# Reading a Nanobody Interface One Mutation at a Time: A Mosquito SWIM-Type Domain

The target is a SWIM-type domain-containing protein from Culicidae, the mosquito family.

Target sequence: LESLFGRALLERAIALVYGKQPIVLYQTPDGSASLAEVPGSKFATVYKVLPTINFCACESFRGWVLQQKRQPTCKHVLATKLALVLNRIQIESIPEDKLIVLKKQLVEDSLKRRVSSGH

Starting nanobody, numbered sequentially along the chain: QVQLQESGGGLVQAGGSLRLSCAASGSNISNYYMGWYRQAPGKQRELVAVIIRTTPLYADSVKGRFTISRDNAKNTVYLQMDSLRPEDTAVYYCNAYLPGPNPREYWGQGTQVTVSS

Backbone model:
Amino acid sequence: LESLFGRALLERAIALVYGKQPIVLYQTPDGSASLAEVPGSKFATVYKVLPTINFCACESFRGWVLQQKRQPTCKHVLATKLALVLNRIQIESIPEDKLIVLKKQLVEDSLKRRVSSGH
Amino acid sequence: QVQLQESGGGLVQAGGSLRLSCAASGSNISNYYMGWYRQAPGKQRELVAVIIRTTPLYADSVKGRFTISRDNAKNTVYLQMDSLRPEDTAVYYCNAYLPGPNPREYWGQGTQVTVSS
Repeated sequence: LESLFGRALLERAIALVYGKQPIVLYQTPDGSASLAEVPGSKFATVYKVLPTINFCACESFRGWVLQQKRQPTCKHVLATKLALVLNRIQIESIPEDKLIVLKKQLVEDSLKRRVSSGH
Repeated sequence: QVQLQESGGGLVQAGGSLRLSCAASGSNISNYYMGWYRQAPGKQRELVAVIIRTTPLYADSVKGRFTISRDNAKNTVYLQMDSLRPEDTAVYYCNAYLPGPNPREYWGQGTQVTVSS
């Protein structure tokens, strides 16, 4: 894992897995769709993560992963995957219609910069 | 158990505003995903707005026109509806969803909103 992600990224992700606030995975009852929320460093902030497709709405993911391609993922995606493997994740069953609006908000948040930049 | 009672529905002209209220009793709503659904005649009930933890979320059809909020001290959830259209005519239902390993869902009786052209 260290050779794939580097020590610093791995250490930051592990800190999120063992943090005071849990990583929450929202999933449909049949498990066919999911979205995770990872606590941010500021109080009351969370990052929405789509772990099955390696996506996060955070600035590190946009900048370092998507734009500069200097990392394979961000700490939030890595932490979610580690929390799942380590069985240290809080799972909440959520109806599909509510999960859809959560996912739509994630997509809209990711697109805001394109709209404000005039593209 | 949670009991939900909607109020504030009525007849309004297109372009007008209404504020719906949902008073909850029997449990503290702070632990619930509180939301509003609506059902027009001959259509399926659809999600209008929901608060998931602290984040308000909206259906595309109402985004920018409706605002969901809650007052935990009054154990009450609100739906402010602005720029109303005839298409918003429906029975509006309050919904409380308790997440967790044993999820539970509660519905109010509904309040009629009629928007005249």

Nothing here was tested at the bench: the structures, and every gain or loss in binding, are a model's predictions.

## 1. R to P at position 53, with Y to L at position 58

Checked in silico, R to P at position 53 together with Y to L at position 58 looked like a severe binder downgrade. Both residues sit in CDR2. In the incumbent, the binder's R53 hydrogen-bonded to the target's Y26 and formed a salt bridge with its E92, while Y58 only grazed V101. The model could not place the double mutant reliably. Proline has no charge to offer E92, which may be part of the problem, but the pair was not separated. The incumbent stayed.

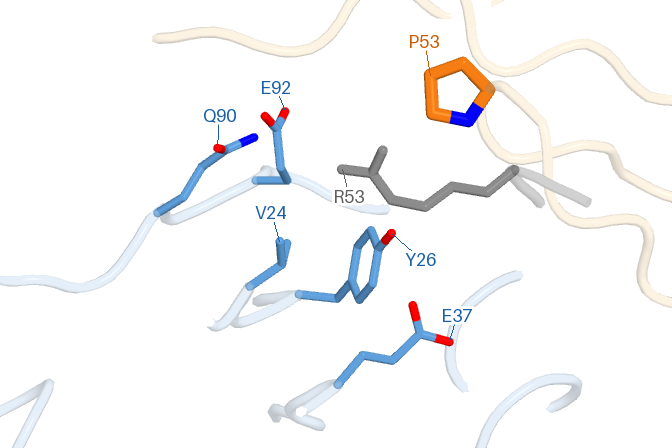
Close-up of R to P at position 53, with the old side chain in gray, the new one in orange and the target's V24, Y26, E37, Q90 and E92 in blue. These views use one predicted model apiece and draw its polar contacts as dashes; a bond that most other predictions lack is treated as absent in the text.

## 2. R to W at position 53, with T to D at position 55

The computed annotation for R to W at position 53 plus T to D at position 55, both in CDR2, read: probably a much worse binder. R53 brought the same contacts to Y26 and E92 as before, whereas T55 had no lasting contact with the target. With both changed, the predicted placement became unreliable. Tryptophan is large and uncharged, so it could not have kept the salt bridge to E92; how much the new aspartate contributed is unknown. The incumbent was kept.

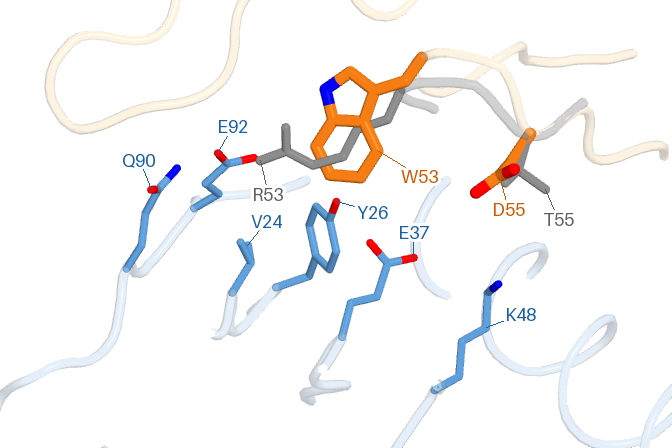
Close-up of R to W at position 53 and T to D at position 55, laid onto the earlier design's pose, with the target's V24, Y26, E37, K48, Q90 and E92.

## 3. Y to K at position 33, with G to N at position 100

The binder with Y to K at position 33 and G to N at position 100 was predicted to bind the target far less avidly than the incumbent. Y33, in CDR1, had lain against the target's Y26 and I94 and hydrogen-bonded to E92. G100, in CDR3, had made only slight contact with S93. The model found no dependable arrangement for the mutant. Lysine lacks an aromatic ring to set against Y26 and I94, a plausible reason for some of the loss, though either mutation could have done the damage. The incumbent stood.

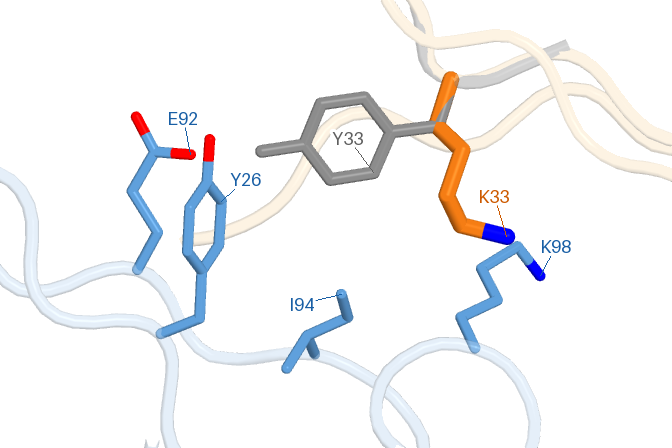
Close-up of Y to K at position 33, laid onto the earlier design's pose, with the target's Y26, E92, I94 and K98.

## 4. Y to W at position 97, with E to Y at position 105

Y to W at position 97 and E to Y at position 105 on the binder: predicted binding sharply down vs. the incumbent. Both positions are in CDR3. Y97 had used its side chain to hydrogen-bond to the backbone of the target's S93, and it nestled against S93, I94 and P95. E105 had paired its negative charge with K98. The mutant's pose could not be trusted. Replacing E105 with neutral tyrosine removed a charge partner for K98, but this round cannot say which change mattered more. Neither was carried forward.

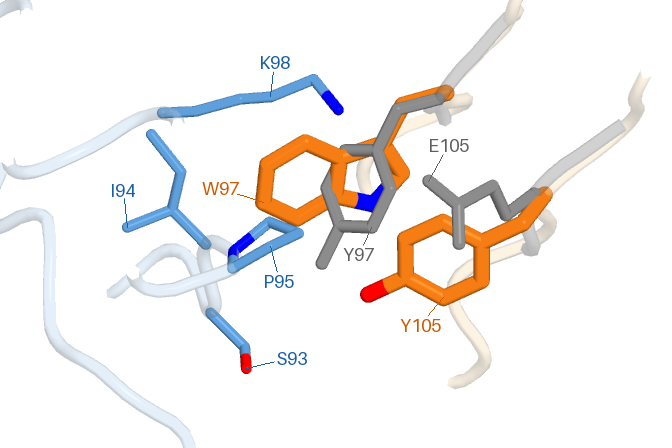
Close-up of Y to W at position 97 and E to Y at position 105, laid onto the earlier design's pose, with the target's S93, I94, P95 and K98.

## 5. Y to F at position 58

If the incumbent was edited by Y to F at position 58, the model expected it to bind the target about as strongly. This CDR2 residue had only brushed the target's V101, and phenylalanine did the same. Elsewhere, the binder's I52 picked up a contact with K98. The tyrosine's hydroxyl had no recorded role at the interface, so its removal probably cost little. With no gain to bank, the incumbent remained in place.

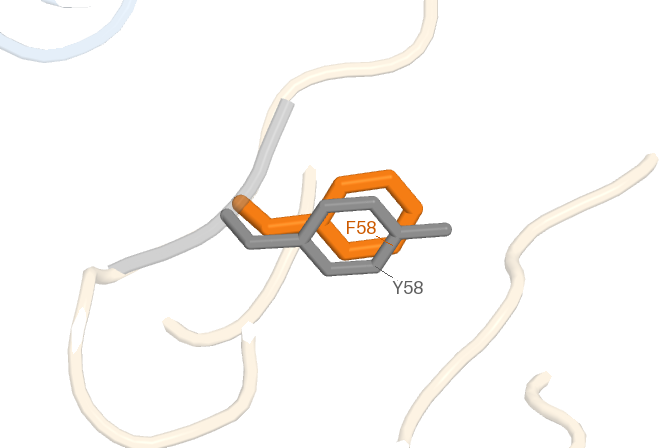
Close-up of Y to F at position 58, where no target residue is close enough to be drawn.

## 6. L to I at position 57, with N to P at position 95

When L to I at position 57 and N to P at position 95 were introduced into the incumbent, predicted binding to the target declined steeply. L57, in CDR2, had rested against the target's V101, L102 and Q105. N95, in CDR3, had hydrogen-bonded to K98. Neither contact could be read with confidence in the mutant. Proline's side chain cannot form the hydrogen bond that asparagine's can, which may have hurt; leucine to isoleucine is a milder change, but it was not tested alone. The incumbent carried on.

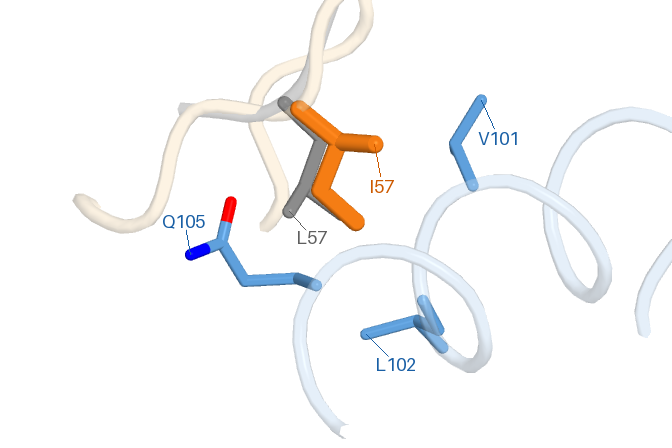
Close-up of L to I at position 57, laid onto the earlier design's pose, with the target's V101, L102 and Q105.

## 7. Y to Q at position 97

Checked in silico, Y to Q at position 97 looked like a major binder downgrade. This time the CDR3 position was changed alone. The incumbent's Y97 combined a hydrogen bond to the backbone of the target's S93 with contacts to S93, I94 and P95. Glutamine left the model without a reliable pose. It can still hydrogen-bond, but it has no aromatic ring, so the ring is a likely part of what this site needs. The tyrosine was retained.

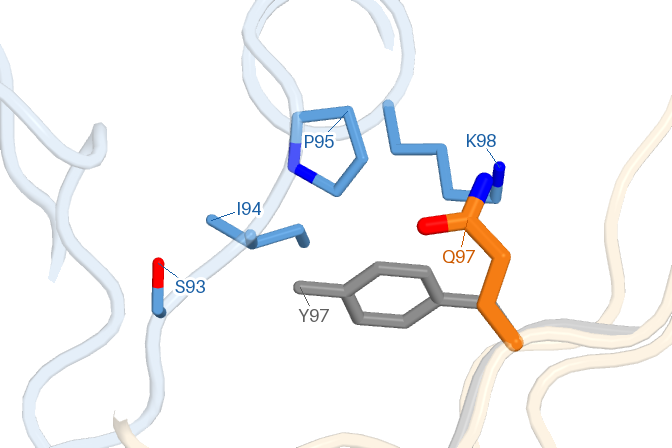
Close-up of Y to Q at position 97, laid onto the earlier design's pose, with the target's S93, I94, P95 and K98.

## 8. R to I at position 53

The computed annotation for R to I at position 53 read: probably a much worse binder. With no partner mutation, this round isolated the CDR2 position. Arginine's hydrogen bond to the target's Y26 and salt bridge with E92 had no dependable replacement in the modelled mutant. Isoleucine is greasy and uncharged, a poor chemical match for acidic E92, which probably explains at least some of the drop. R53 stayed in the incumbent.

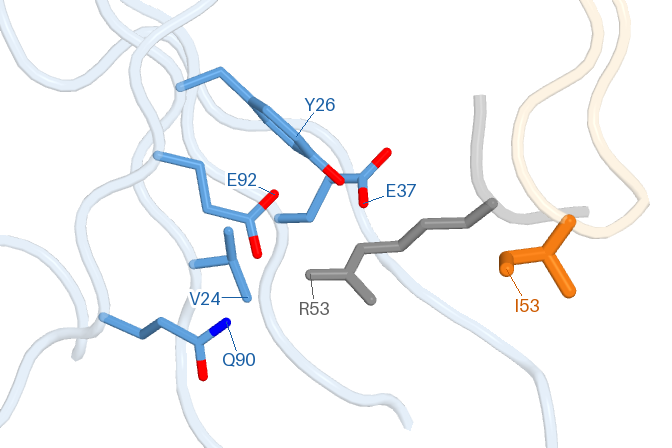
Close-up of R to I at position 53, laid onto the earlier design's pose, with the target's V24, Y26, E37, Q90 and E92.

## 9. R to V at position 53

The binder with R to V at position 53 was predicted to bind the target far less avidly than the incumbent. Valine is smaller than isoleucine but just as unable to make arginine's polar contacts with the target's Y26 and E92. Again, the model could not settle on a credible placement. The shared feature is a hydrophobic side chain without charge or hydrogen-bonding groups, which seems to suit this spot badly. The incumbent was unchanged.

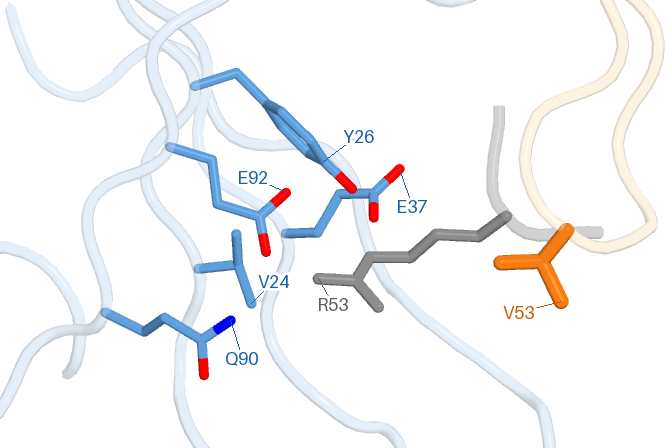
Close-up of R to V at position 53, laid onto the earlier design's pose, with the target's V24, Y26, E37, Q90 and E92.

## 10. R to K at position 53

R to K at position 53 on the binder: predicted binding flat vs. the incumbent. Lysine kept arginine's positive charge, yet neither the salt bridge with the target's E92 nor the hydrogen bond to Y26 appeared in the new model; only a light touch on Y26 remained. The contacts alone would suggest a loss. Perhaps a polar, positively charged side chain was tolerable here even without a defined partner. The incumbent kept its arginine.

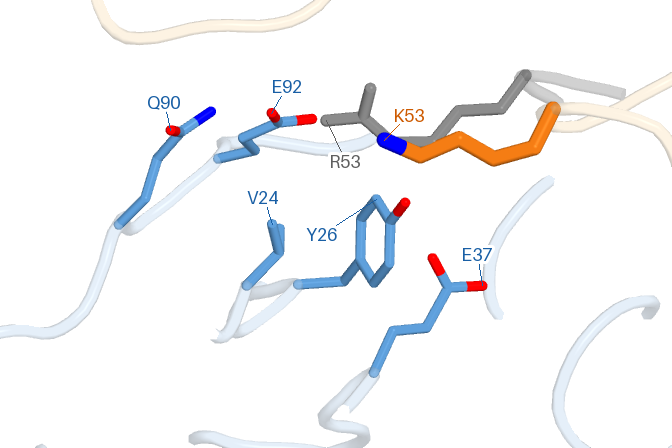
Close-up of R to K at position 53, with the target's V24, Y26, E37, Q90 and E92.

## 11. I to Y at position 52

If the incumbent was edited by I to Y at position 52, the model expected it to bind the target about as strongly. In CDR2, I52 had touched the target's Y26 and L102. Y52 kept L102, let go of Y26, and gained a hydrogen bond from its backbone to Q105. The whole pose shifted: Y33 reached K98 and V101 but lost its hydrogen bond to E92, and T55 met V101, while Y37 and L47 gave up contacts with D97 and K98 respectively. These gains and losses may have roughly balanced. The mutation was not carried forward.

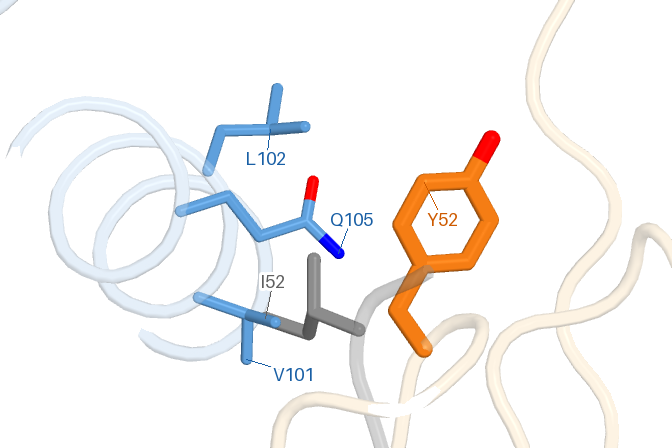
Close-up of I to Y at position 52, with the old binder laid onto the new pose and the target's V101, L102 and Q105.

## 12. Y to F at position 33, with I to Y at position 52

When Y to F at position 33 and I to Y at position 52 were introduced into the incumbent, predicted binding to the target improved clearly. The pose shifted again. Y33 had touched Y26 and I94 and hydrogen-bonded to E92; F33 instead lay against I94, K98, V101 and L102. Y52 contacted L102 and hydrogen-bonded to Q105 through its backbone. V50 and T55 both gained V101, and T55 also gained K104, although Y37 and L47 lost some packing.

Y52 alone had been neutral, so F33 appears to help in its company, perhaps because an aromatic ring without a hydroxyl suits the greasy V101 and L102. F33 was never tried without Y52. Both mutations were carried forward.

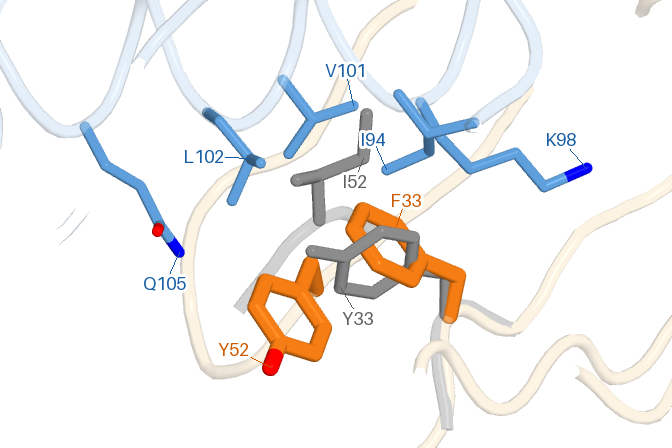
Close-up of Y to F at position 33 and I to Y at position 52, with the old binder laid onto the new pose and the target's I94, K98, V101, L102 and Q105.

## 13. Y to E at position 97

Checked in silico, Y to E at position 97 looked like a major binder downgrade. In the new incumbent, this CDR3 tyrosine still hydrogen-bonded to the backbone of the target's S93, and now leaned on P95 and K98. With glutamate, the model lost its reliable pose. A negative charge might have been expected to favor K98, but it evidently did not make up for the missing aromatic ring in the prediction. Y97 stayed.

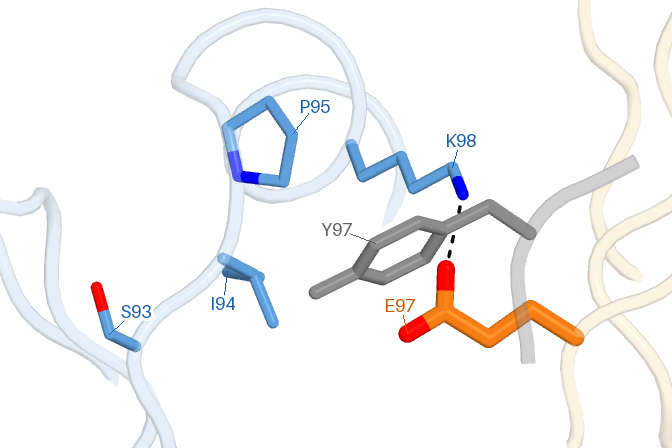
Close-up of Y to E at position 97, with the target's S93, I94, P95 and K98.

## 14. Y to W at position 52, with P to K at position 101

The computed annotation for Y to W at position 52 plus P to K at position 101 read: probably a much worse binder. Yet W52, in CDR2, touched the target's V101, L102 and Q105, more than Y52 had, and kept the backbone hydrogen bond to Q105. In CDR3, K101 settled against Q90, where P101 had only skimmed Q90 and E92. F33 lost I94, and T55 lost V101 and E108. Those losses look too modest to explain so large a drop, and the two mutations were not separated. The incumbent stayed.

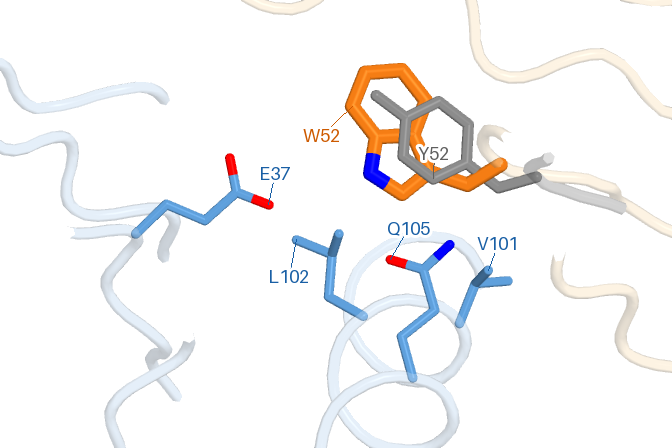
Close-up of Y to W at position 52, with the target's E37, V101, L102 and Q105.

## 15. R to Q at position 53

The binder with R to Q at position 53 was predicted to bind the target more avidly than the incumbent. Since the pose shift, R53 had made only marginal contact with the target's Q105. Q53 hydrogen-bonded to it, while T55 gave up its packing against E108. Glutamine's neutral amide is a natural hydrogen-bonding match for another glutamine, a likely source of the gain. This mutation joined F33 and Y52 in the new incumbent.

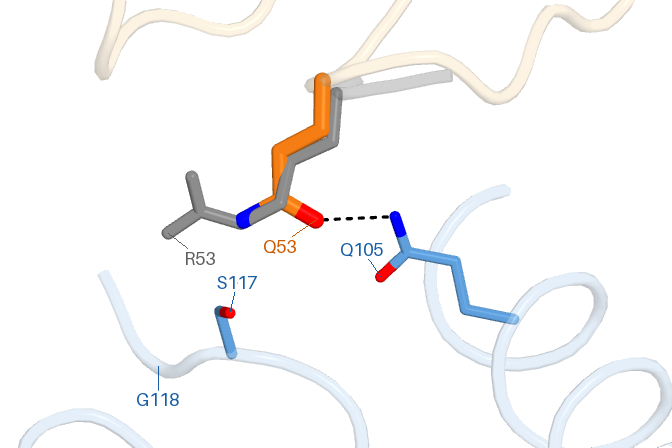
Close-up of R to Q at position 53, with the target's Q105, S117 and G118.

## 16. G to K at position 100

G to K at position 100 on the binder: predicted binding flat vs. the incumbent. G100, in CDR3, had hydrogen-bonded to the target's E92 through its backbone. K100 formed a salt bridge with E37 and lay against E92, and neighboring P99 gained contact with Y26. The added charge pairing may have been offset by the loss of the backbone hydrogen bond. Glycine was kept.

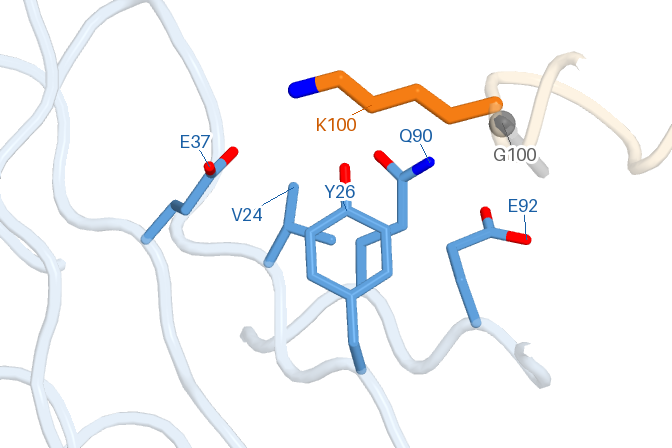
Close-up of G to K at position 100, with the target's V24, Y26, E37, Q90 and E92.

## 17. L to Y at position 57, with P to G at position 103

If the incumbent was edited by L to Y at position 57 and P to G at position 103, the model expected it to bind the target about as strongly. L57, in CDR2, had rested on the target's I100 and V101; Y57 kept only I100. Y52 gained V101, but T55 lost a hydrogen bond to E108. P103, in CDR3, had no lasting contact, and neither did its glycine replacement. The small gains and losses may have canceled out. Neither mutation was adopted.

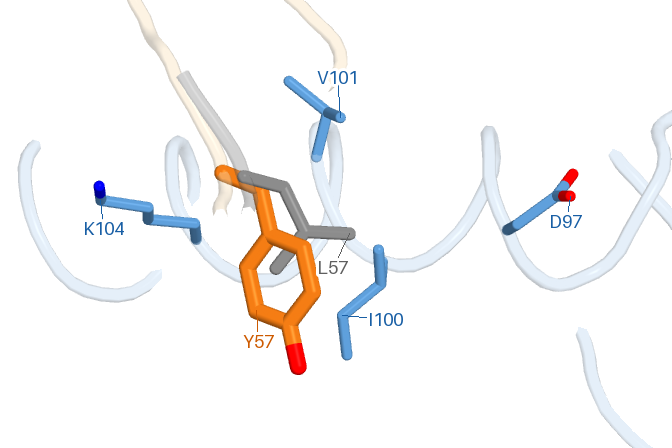
Close-up of L to Y at position 57, with the target's D97, I100, V101 and K104.

## The design that came out ahead

The best design carried three mutations: Y to F at position 33, I to Y at position 52 and R to Q at position 53. It was predicted to bind far better than the starting nanobody, with moderate confidence in the modelled interface.

Final sequence: QVQLQESGGGLVQAGGSLRLSCAASGSNISNYFMGWYRQAPGKQRELVAVIYQTTPLYADSVKGRFTISRDNAKNTVYLQMDSLRPEDTAVYYCNAYLPGPNPREYWGQGTQVTVSS

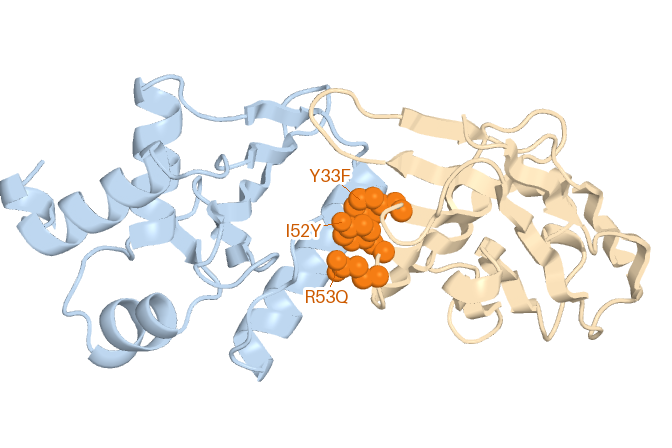
The whole final complex, with the target in pale blue, the binder in pale orange and the side chains that differ from the start as orange spheres.

## What this target wants from a binder

The predictions favor a binder that covers the target's I94, V101 and L102 with hydrophobic and aromatic side chains. F33 and Y52 did this together, with V50 and L57 alongside. Phenylalanine at 33 is favored when 52 is tyrosine; lysine at 33 failed, though only alongside another change. Tryptophan at 52 is a doubtful choice for the same reason.

Position 97 gives the firmest lesson: keep tyrosine. Glutamine and glutamate each failed alone, and tryptophan failed in a pair. The tyrosine offers both a ring and a hydrogen bond to the backbone of S93.

Position 53 wants a polar side chain. Arginine and lysine were equivalent in the original pose, and glutamine was better in the shifted one, where it met Q105. Isoleucine and valine are best avoided, and proline and tryptophan also fared badly in pairs.

Around these, T55 reaches Q105 and E108, while Y37 and N95 hydrogen-bond to K98. These polar contacts seem worth preserving, though no round tested them alone. Positions 58 and 100 look more forgiving: phenylalanine at 58 and lysine at 100 changed little.